# Stepwise substitutions in a minibinder against ZapC

The target is the cell division protein ZapC from Rheinheimera.

Target sequence: MTDPIEPNFDWHWCWQQDQLHLQTSAGLHCTALSHSAISRSAVAAAADAFTLGQAEIYWQCLFALEPLHWPQQAVFAACVDAVAQLEFGLACAHKSFYLQSQHSSCHPQLFDLVELCGRNRALAIVLAADTSQCRLMLLSELDTLTGRVFHAGHSFSSLHDRLTPYHPPQTPLRKLA

Starting binder: MKVKLILEDDNIYIILSNGHDISFLSLNLKTLDLRDIFYSIAKLGDKEEAFEKFNFVLREIREIRRA

A model of the two together, with the target as the first chain:
Amino acid sequence: MTDPIEPNFDWHWCWQQDQLHLQTSAGLHCTALSHSAISRSAVAAAADAFTLGQAEIYWQCLFALEPLHWPQQAVFAACVDAVAQLEFGLACAHKSFYLQSQHSSCHPQLFDLVELCGRNRALAIVLAADTSQCRLMLLSELDTLTGRVFHAGHSFSSLHDRLTPYHPPQTPLRKLA
Amino acid sequence: MKVKLILEDDNIYIILSNGHDISFLSLNLKTLDLRDIFYSIAKLGDKEEAFEKFNFVLREIREIRRA
Repeated sequence: MTDPIEPNFDWHWCWQQDQLHLQTSAGLHCTALSHSAISRSAVAAAADAFTLGQAEIYWQCLFALEPLHWPQQAVFAACVDAVAQLEFGLACAHKSFYLQSQHSSCHPQLFDLVELCGRNRALAIVLAADTSQCRLMLLSELDTLTGRVFHAGHSFSSLHDRLTPYHPPQTPLRKLA
Repeated sequence: MKVKLILEDDNIYIILSNGHDISFLSLNLKTLDLRDIFYSIAKLGDKEEAFEKFNFVLREIREIRRA
């Protein structure tokens, strides 16, 4: 099992070409957040050092993604995107219109994994949930029912009847020989 | 800051020391509430050391969970 990329005190957020980036020792990661996607009060904070509180979010996301057995860089990207969305992202309007309704409602907890169905199935992680809706961040590309495409790292809200619980395999014994 | 972890059944006991104060924390592996760890480490070290010790603790928790 590959060791994860760990947050470091010298990581910092910066803006390039109207997109929020995270500068790390391993490179520059481009998030899905533009200036229009964050509050004006968050703009200054988003051009500053990565905090220990953000490292906590990063590690919680990492624990949630561990059962997927993703490559190190994919986990890093998803965790950074989750931190960015939680720390700086504006609440998004409902995107339930873009998704197939399910026969039942799913009431997940923070950092649970769920599936969404548009024209394809996409994986998402829960960033917030209440009795009426969930805020989700995509972990894979979603081709919506209208043909609009949303990419990994984007977030939006959905009603509970659009979600299916995702349960990774409990044992990772299906390793390649 | 010095950090020591002790595993007993489903609990991890974490001892933090900065030379002046000693903090004892407990974490249940089934509930995995990280908030106390974050706050205690943030109080005891400078920024670079806090990141190093937080990562150390979380790495150890990760290894215990995988066992």

All structures and binding effects described here are computed predictions, and none has been measured.

## Design 1: A50F and N55L

Both positions lie in binder helix 2. A50 only grazes target L52, while N55 rests against target E6 and hydrogen bonds to W59 and the backbone of P7. The design ranks far lower than its parent, the starting binder, and yields no reliable bound structure. A bulky ring at 50 may crowd the interface, or the lost polar group at 55 may matter, but the pair cannot separate these effects.

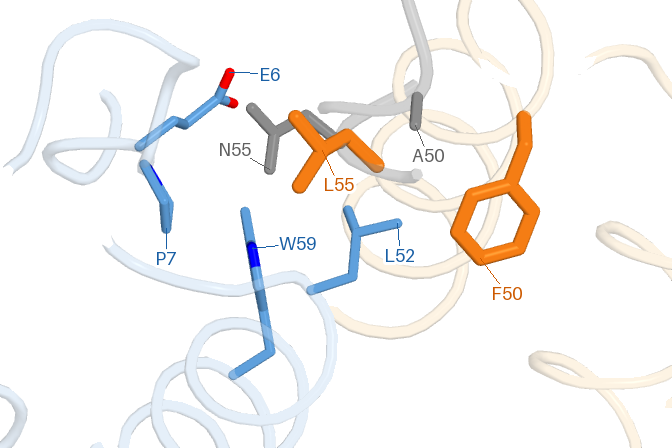
N55L and A50F near target E6, P7, L52 and W59, with old side chains in gray, new ones in orange and target residues in blue. These views use one predicted model apiece and draw its polar contacts as dashes; the text counts only contacts that most of the models share.

## Design 2: L58M

Binder L58, in helix 2, lies against target W59 and F63. With methionine there, the ranking is about the same and the parent stays. M58 touches the same two rings, and binder R59 adds packing against target E6. This aromatic patch seems to accept either hydrophobic side chain.

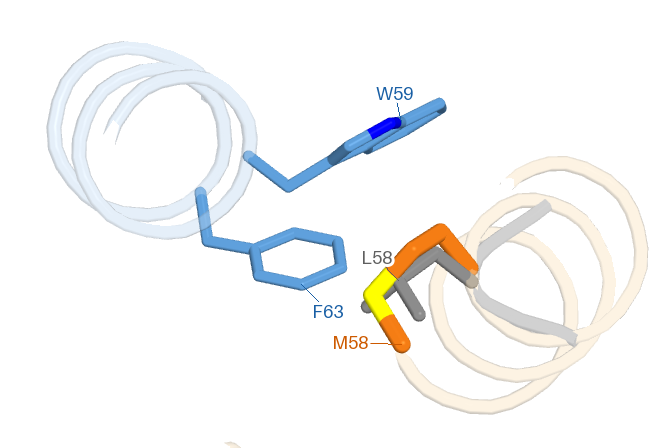
L58M beside target W59 and F63.

## Design 3: A42R and R65N

A42 in binder helix 1 hardly reaches target L52, and R65 in helix 2 leans on target F63. The pair underperforms in silico and is dropped. R42 now packs against L52, but N65 has no lasting contact. Uncovering F63 could cost more than the new contact returns, though either substitution may be responsible.

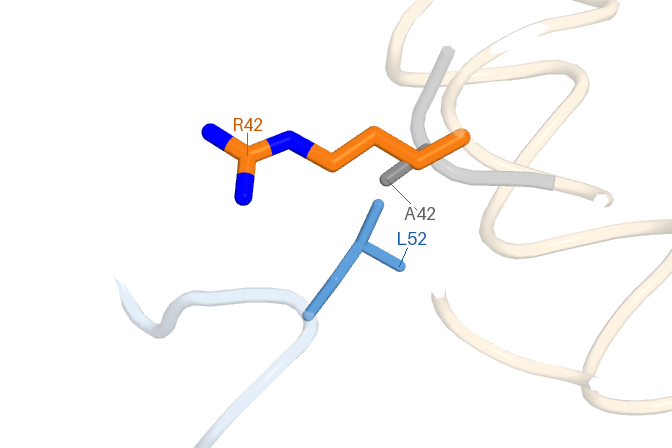
A42R beside target L52.

## Design 4: F54K and N55M

In binder helix 2, F54 nestles among target L52, A55, E56 and W59, while N55 contacts target E6, P7 and W59. Together the substitutions are predicted to weaken binding greatly, and the parent is kept. No dependable pose emerges. Putting a charged lysine on a mostly hydrophobic patch is a plausible cause, although it is not tested alone.

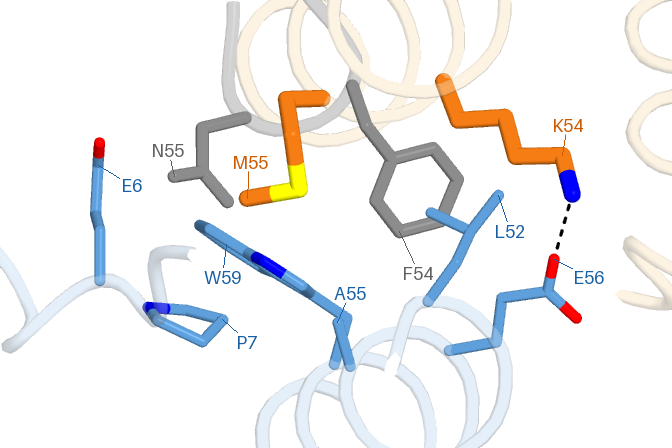
F54K and N55M with target E6, P7, L52, A55, E56 and W59.

## Design 5: A50T

Binder A50, the helix 2 residue that skims target L52, becomes threonine. This ranks worse and is not kept. T50 packs against L52 and binder N55 adds packing with target W59, but binder F54 loses its own contact with L52. The branched side chain may be displacing a more useful interaction, and threonine also suits helices less well than alanine.

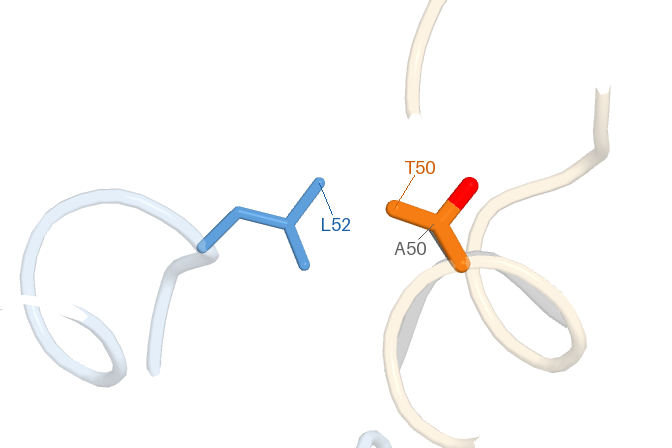
A50T next to target L52.

## Design 6: L58M and R66F

L58 in binder helix 2 covers target W59 and F63, and R66, near the end of that helix, touches target M1. The design ranks higher and becomes the parent, carrying both substitutions forward.

M58 keeps the same partners, while F66 settles against target F63 and E66 and makes a backbone hydrogen bond to T171. Binder R62 takes over the M1 contact, binder R65 leaves F63, and binder E63 no longer sits near the like charge of target D3. Since L58M alone was neutral, R66F probably drives the gain, perhaps by extending hydrophobic cover over F63.

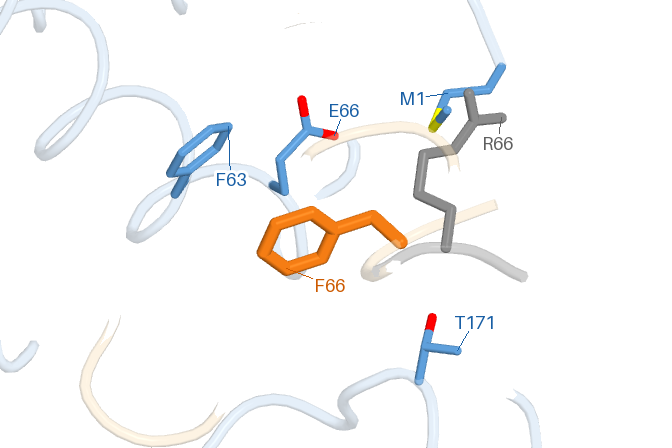
R66F with target M1, F63, E66 and T171.

## Design 7: A42R and I64L

In the new parent, A42 of helix 1 brushes target L52, and I64 of helix 2 contacts target L176. The combination ranks lower and is set aside. Neither new side chain holds a steady contact. Binder F38 also loses target E56, and binder R65 loses a hydrogen bond to target Q170. Both designs containing A42R have now done worse, which casts suspicion on it without isolating it.

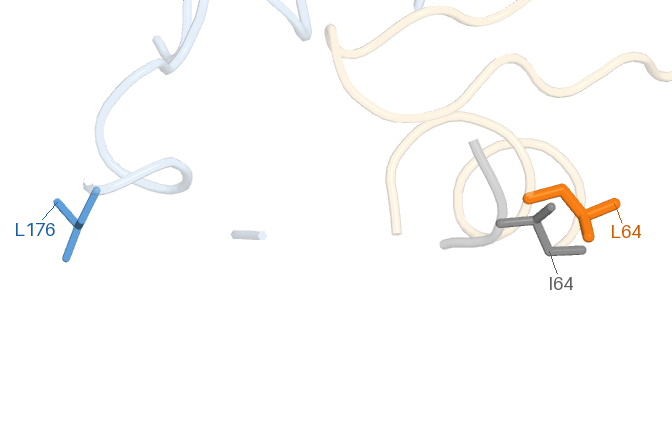
I64L near target L176.

## Design 8: L34K

L34 sits in a binder loop, against target E56, Q60 and F63. Lysine here is predicted to weaken binding, so leucine stays. K34 finds no stable partner, not even the acidic E56, and the hydrogen bond from binder R65 to target Q170 disappears. The site appears to need hydrophobic packing more than a complementary charge.

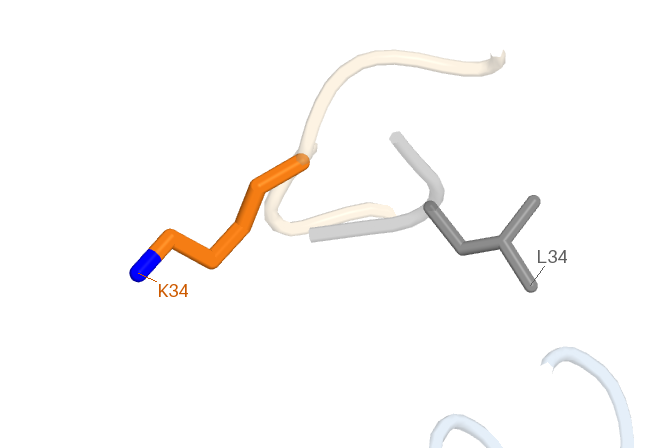
L34K, with the old binder laid onto the new pose and no target residue close enough to draw.

## Design 9: E48D and N55L

In binder helix 2, E48 rests on target F9. N55 packs against target E6 and W59 and hydrogen bonds to W59 and the P7 backbone. The result ranks about level with the parent, which is retained.

The shorter D48 scarcely reaches F9, and L55 keeps only the packing with W59. Binder F51 loses target F50 and T51, while binder D10 gains target L173. The N55 hydrogen bonds thus look dispensable, which points toward A50F as the problem in design 1, although the parents differ.

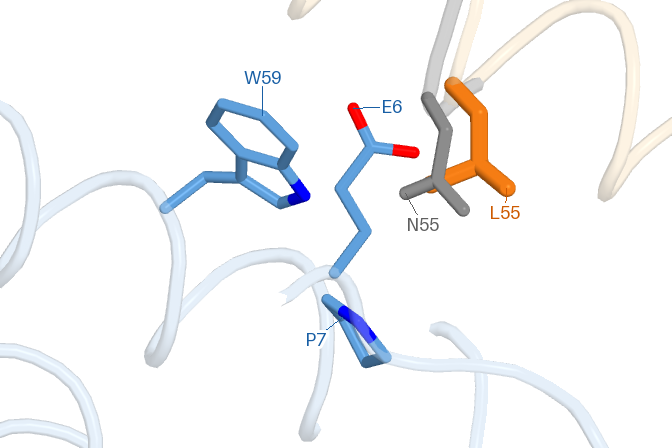
N55L with target E6, P7 and W59.

## Design 10: F51D and R65H

F51 in binder helix 2 is surrounded by target P7, N8, F9, F50, T51, L52 and A55. Farther along the helix, R65 hydrogen bonds to target Q170. This design ranks far worse and is discarded. D51 only skims F9 and L52, H65 has no steady contact, and binder L34 loses target E56. Swapping a well-enclosed ring for a small charged group is the likelier cause, though R65H may contribute.

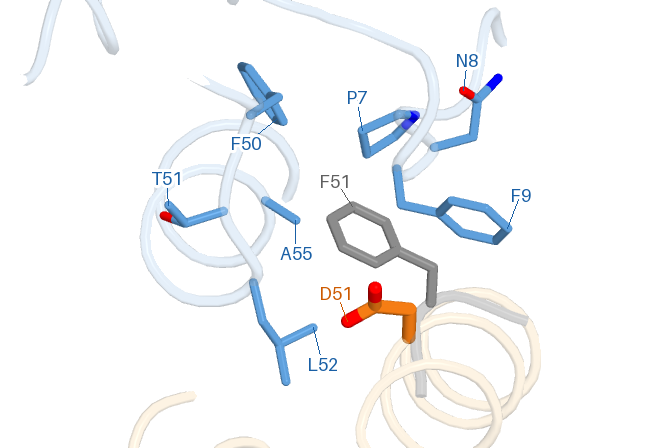
F51D among target P7, N8, F9, F50, T51, L52 and A55.

## Design 11: E48R and N55M

These substitutions in binder helix 2 replace E48, which lies on target F9, and N55, which contacts target E6, P7 and W59. The design outperforms the parent in silico, and both are carried forward.

R48 keeps the F9 contact and adds a salt bridge to target D10. M55 trades hydrogen bonds for packing against P7 and W59, while binder F51 loses target T51. A positive charge near D10 and a flexible nonpolar chain between two rings could each help, and their shares are unknown.

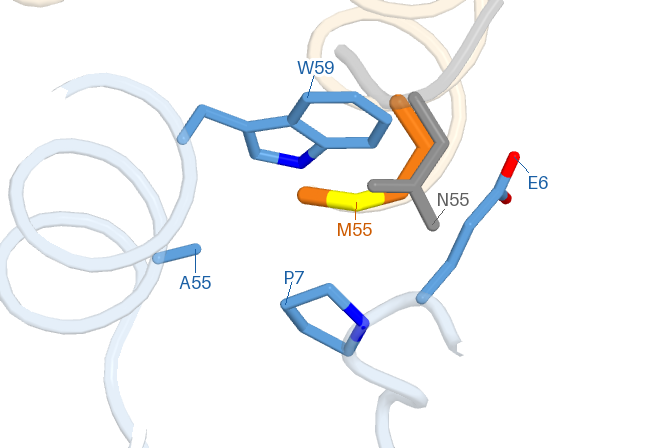
N55M with target E6, P7, A55 and W59.

## Design 12: F38A

F38 in binder helix 1 lies across target L52, G53 and E56. Trimming it to alanine is predicted to strengthen binding, and this design becomes the parent.

A38 still touches L52 and E56. New backbone hydrogen bonds link binder I37 and A38 to target E56, and binder L32 and L34 to target Q60. The large ring may have held this stretch of backbone away from the target helix. The gain comes even though binder R48 loses its salt bridge and binder F51 loses target F50 and A55.

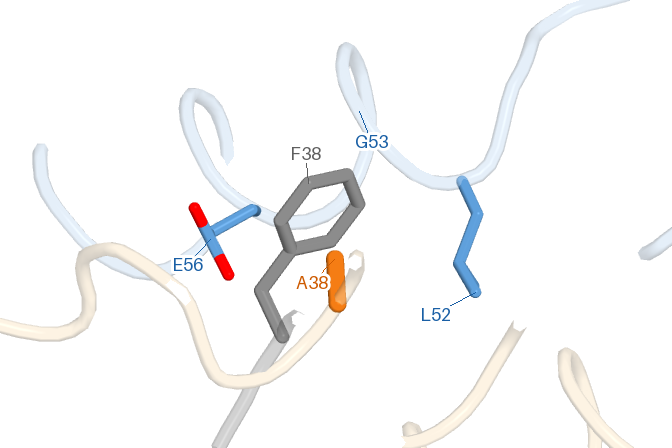
F38A facing target L52, G53 and E56.

## Design 13: A50S and M55Q

In binder helix 2, A50 makes marginal contact with target L52, and M55 lies against target P7 and W59. Predicted binding is essentially unchanged, so the parent stays. S50 remains at the edge of L52, and Q55 packs against P7 while hydrogen bonding to W59. Binder F51 regains target F50, T51 and A55. Serine is probably small enough to fit, and position 55 seems able to engage W59 through polar or nonpolar chemistry.

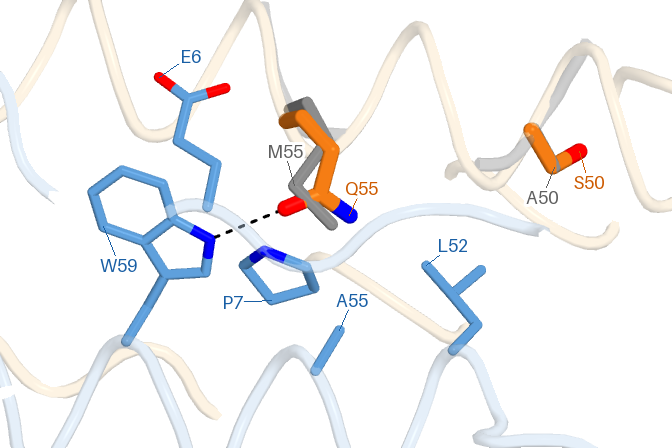
M55Q and A50S with target E6, P7, L52, A55 and W59.

## Design 14: A38R

Binder A38, in helix 1, touches target L52 and E56 and makes a backbone hydrogen bond to E56. Arginine ranks far lower, and alanine is kept.

R38 packs against target L52, G53 and E56 and even forms a salt bridge with E56, while binder R48 recovers its bridge to target D10. However, the backbone hydrogen bonds of binder L34, I37 and position 38 are lost, as is the contact between L34 and target W59. As with phenylalanine, bulk here seems to prevent a close approach, and the salt bridges do not compensate.

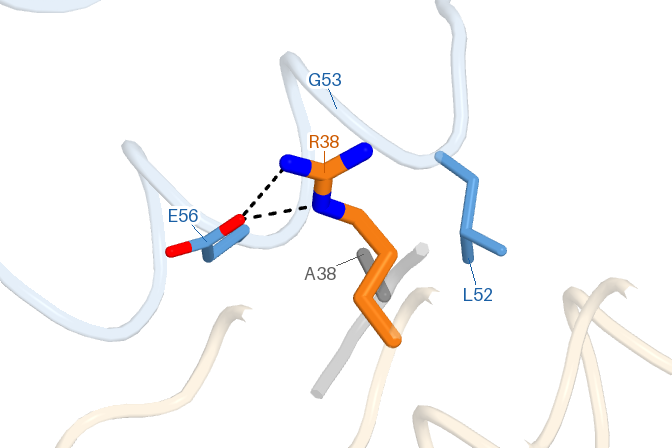
A38R facing target L52, G53 and E56.

## Design 15: R59K and F66Q

In binder helix 2, R59 forms a salt bridge with target E6, and F66 rests on target F63 and E66. The pair underperforms in silico and is not adopted.

K59 preserves the bridge and adds contact with target W59, but Q66 only grazes target M1 and E66. Among other shifts, binder M58 also loses F63, while binder R62 gains a salt bridge to target D3. Reduced cover of F63 is the likelier explanation, in line with design 6, though R59K cannot be cleared.

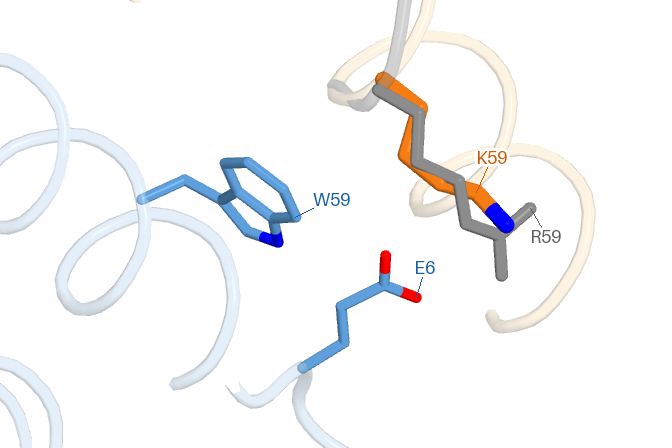
R59K with target E6 and W59.

## Design 16: K47L

K47 in binder helix 2 leans on target F9. Leucine makes no clear difference to the ranking, and the parent stands. L47 touches the same ring, suggesting that the hydrocarbon part of lysine already supplies what this contact needs.

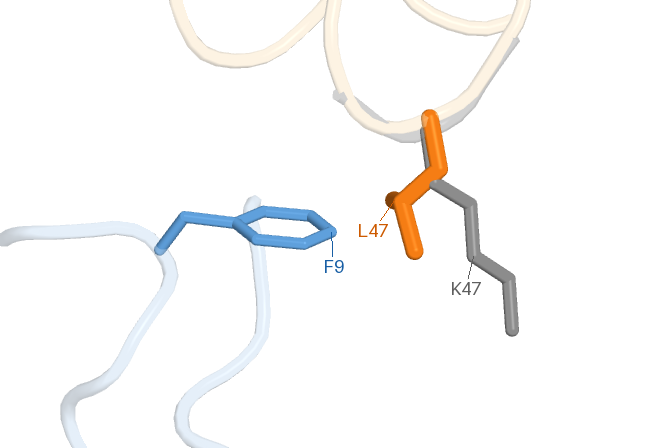
K47L beside target F9.

## Design 17: D33L

D33, in a binder loop, has only a glancing contact with target Q60. The leucine variant ranks about the same and is not carried forward. L33 is just as peripheral, which probably explains why removing the charge matters so little.

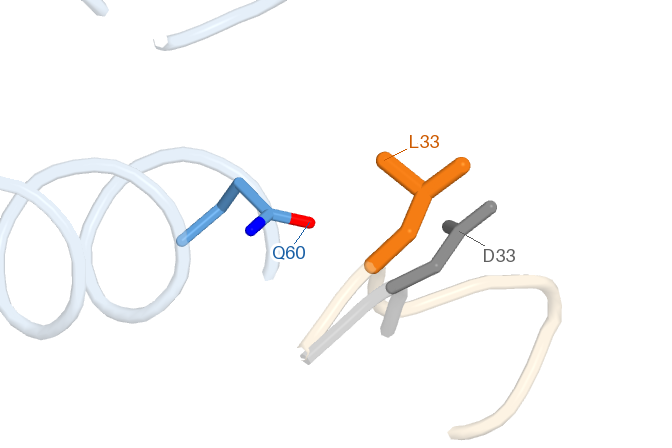
D33L near target Q60.

## The final design and what ZapC wants from a binder

The best is design 12, which carries F38A, E48R, N55M, L58M and R66F. It ranks far higher than the starting binder, and its interface is predicted with confidence.

Final sequence: MKVKLILEDDNIYIILSNGHDISFLSLNLKTLDLRDIAYSIAKLGDKREAFEKFMFVMREIREIRFA

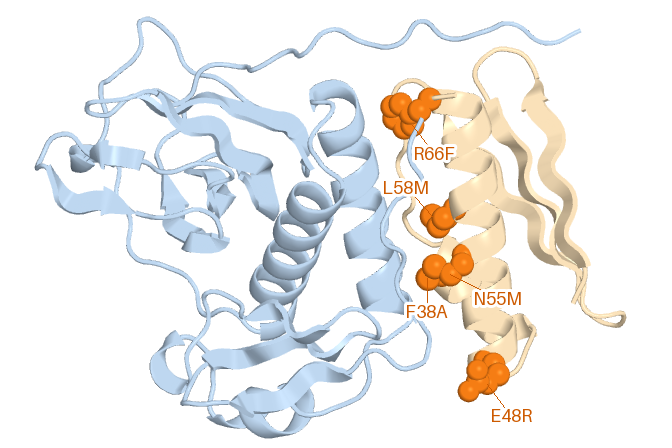
The final complex, with the target in pale blue, the binder in pale orange and side chains that differ from the start as orange spheres.

The predictions favor a hydrophobic stripe along binder helix 2. F51 sits among target P7, N8, F9 and L52, and F54 covers target L52, A55 and E56. Methionine or leucine at 58 spans target W59 and F63, and an aromatic ring at 66 extends the cover of F63, alongside L32 and L34 from the binder loop. Position 55 is more tolerant: methionine appears in the best design, but leucine and glutamine each occur in a neutral pair.

Around that stripe, the favored design sets positive side chains near target acids, with binder R59 at E6 and R62 at E66. Binder R48 lies on target F9 and reaches D10 only in some models. Positions 33 and 47 accept leucine without benefit.

The predictions also favor small residues near target L52. Alanine at binder position 38 appears to let the backbone hydrogen bond to target E56 and Q60, and alanine or serine suits position 50. They argue against bulk at either site and against lysine at 34. On the less certain evidence of paired substitutions, they also disfavor charge at 51 or 54, arginine at 42, and giving up the ring at 66.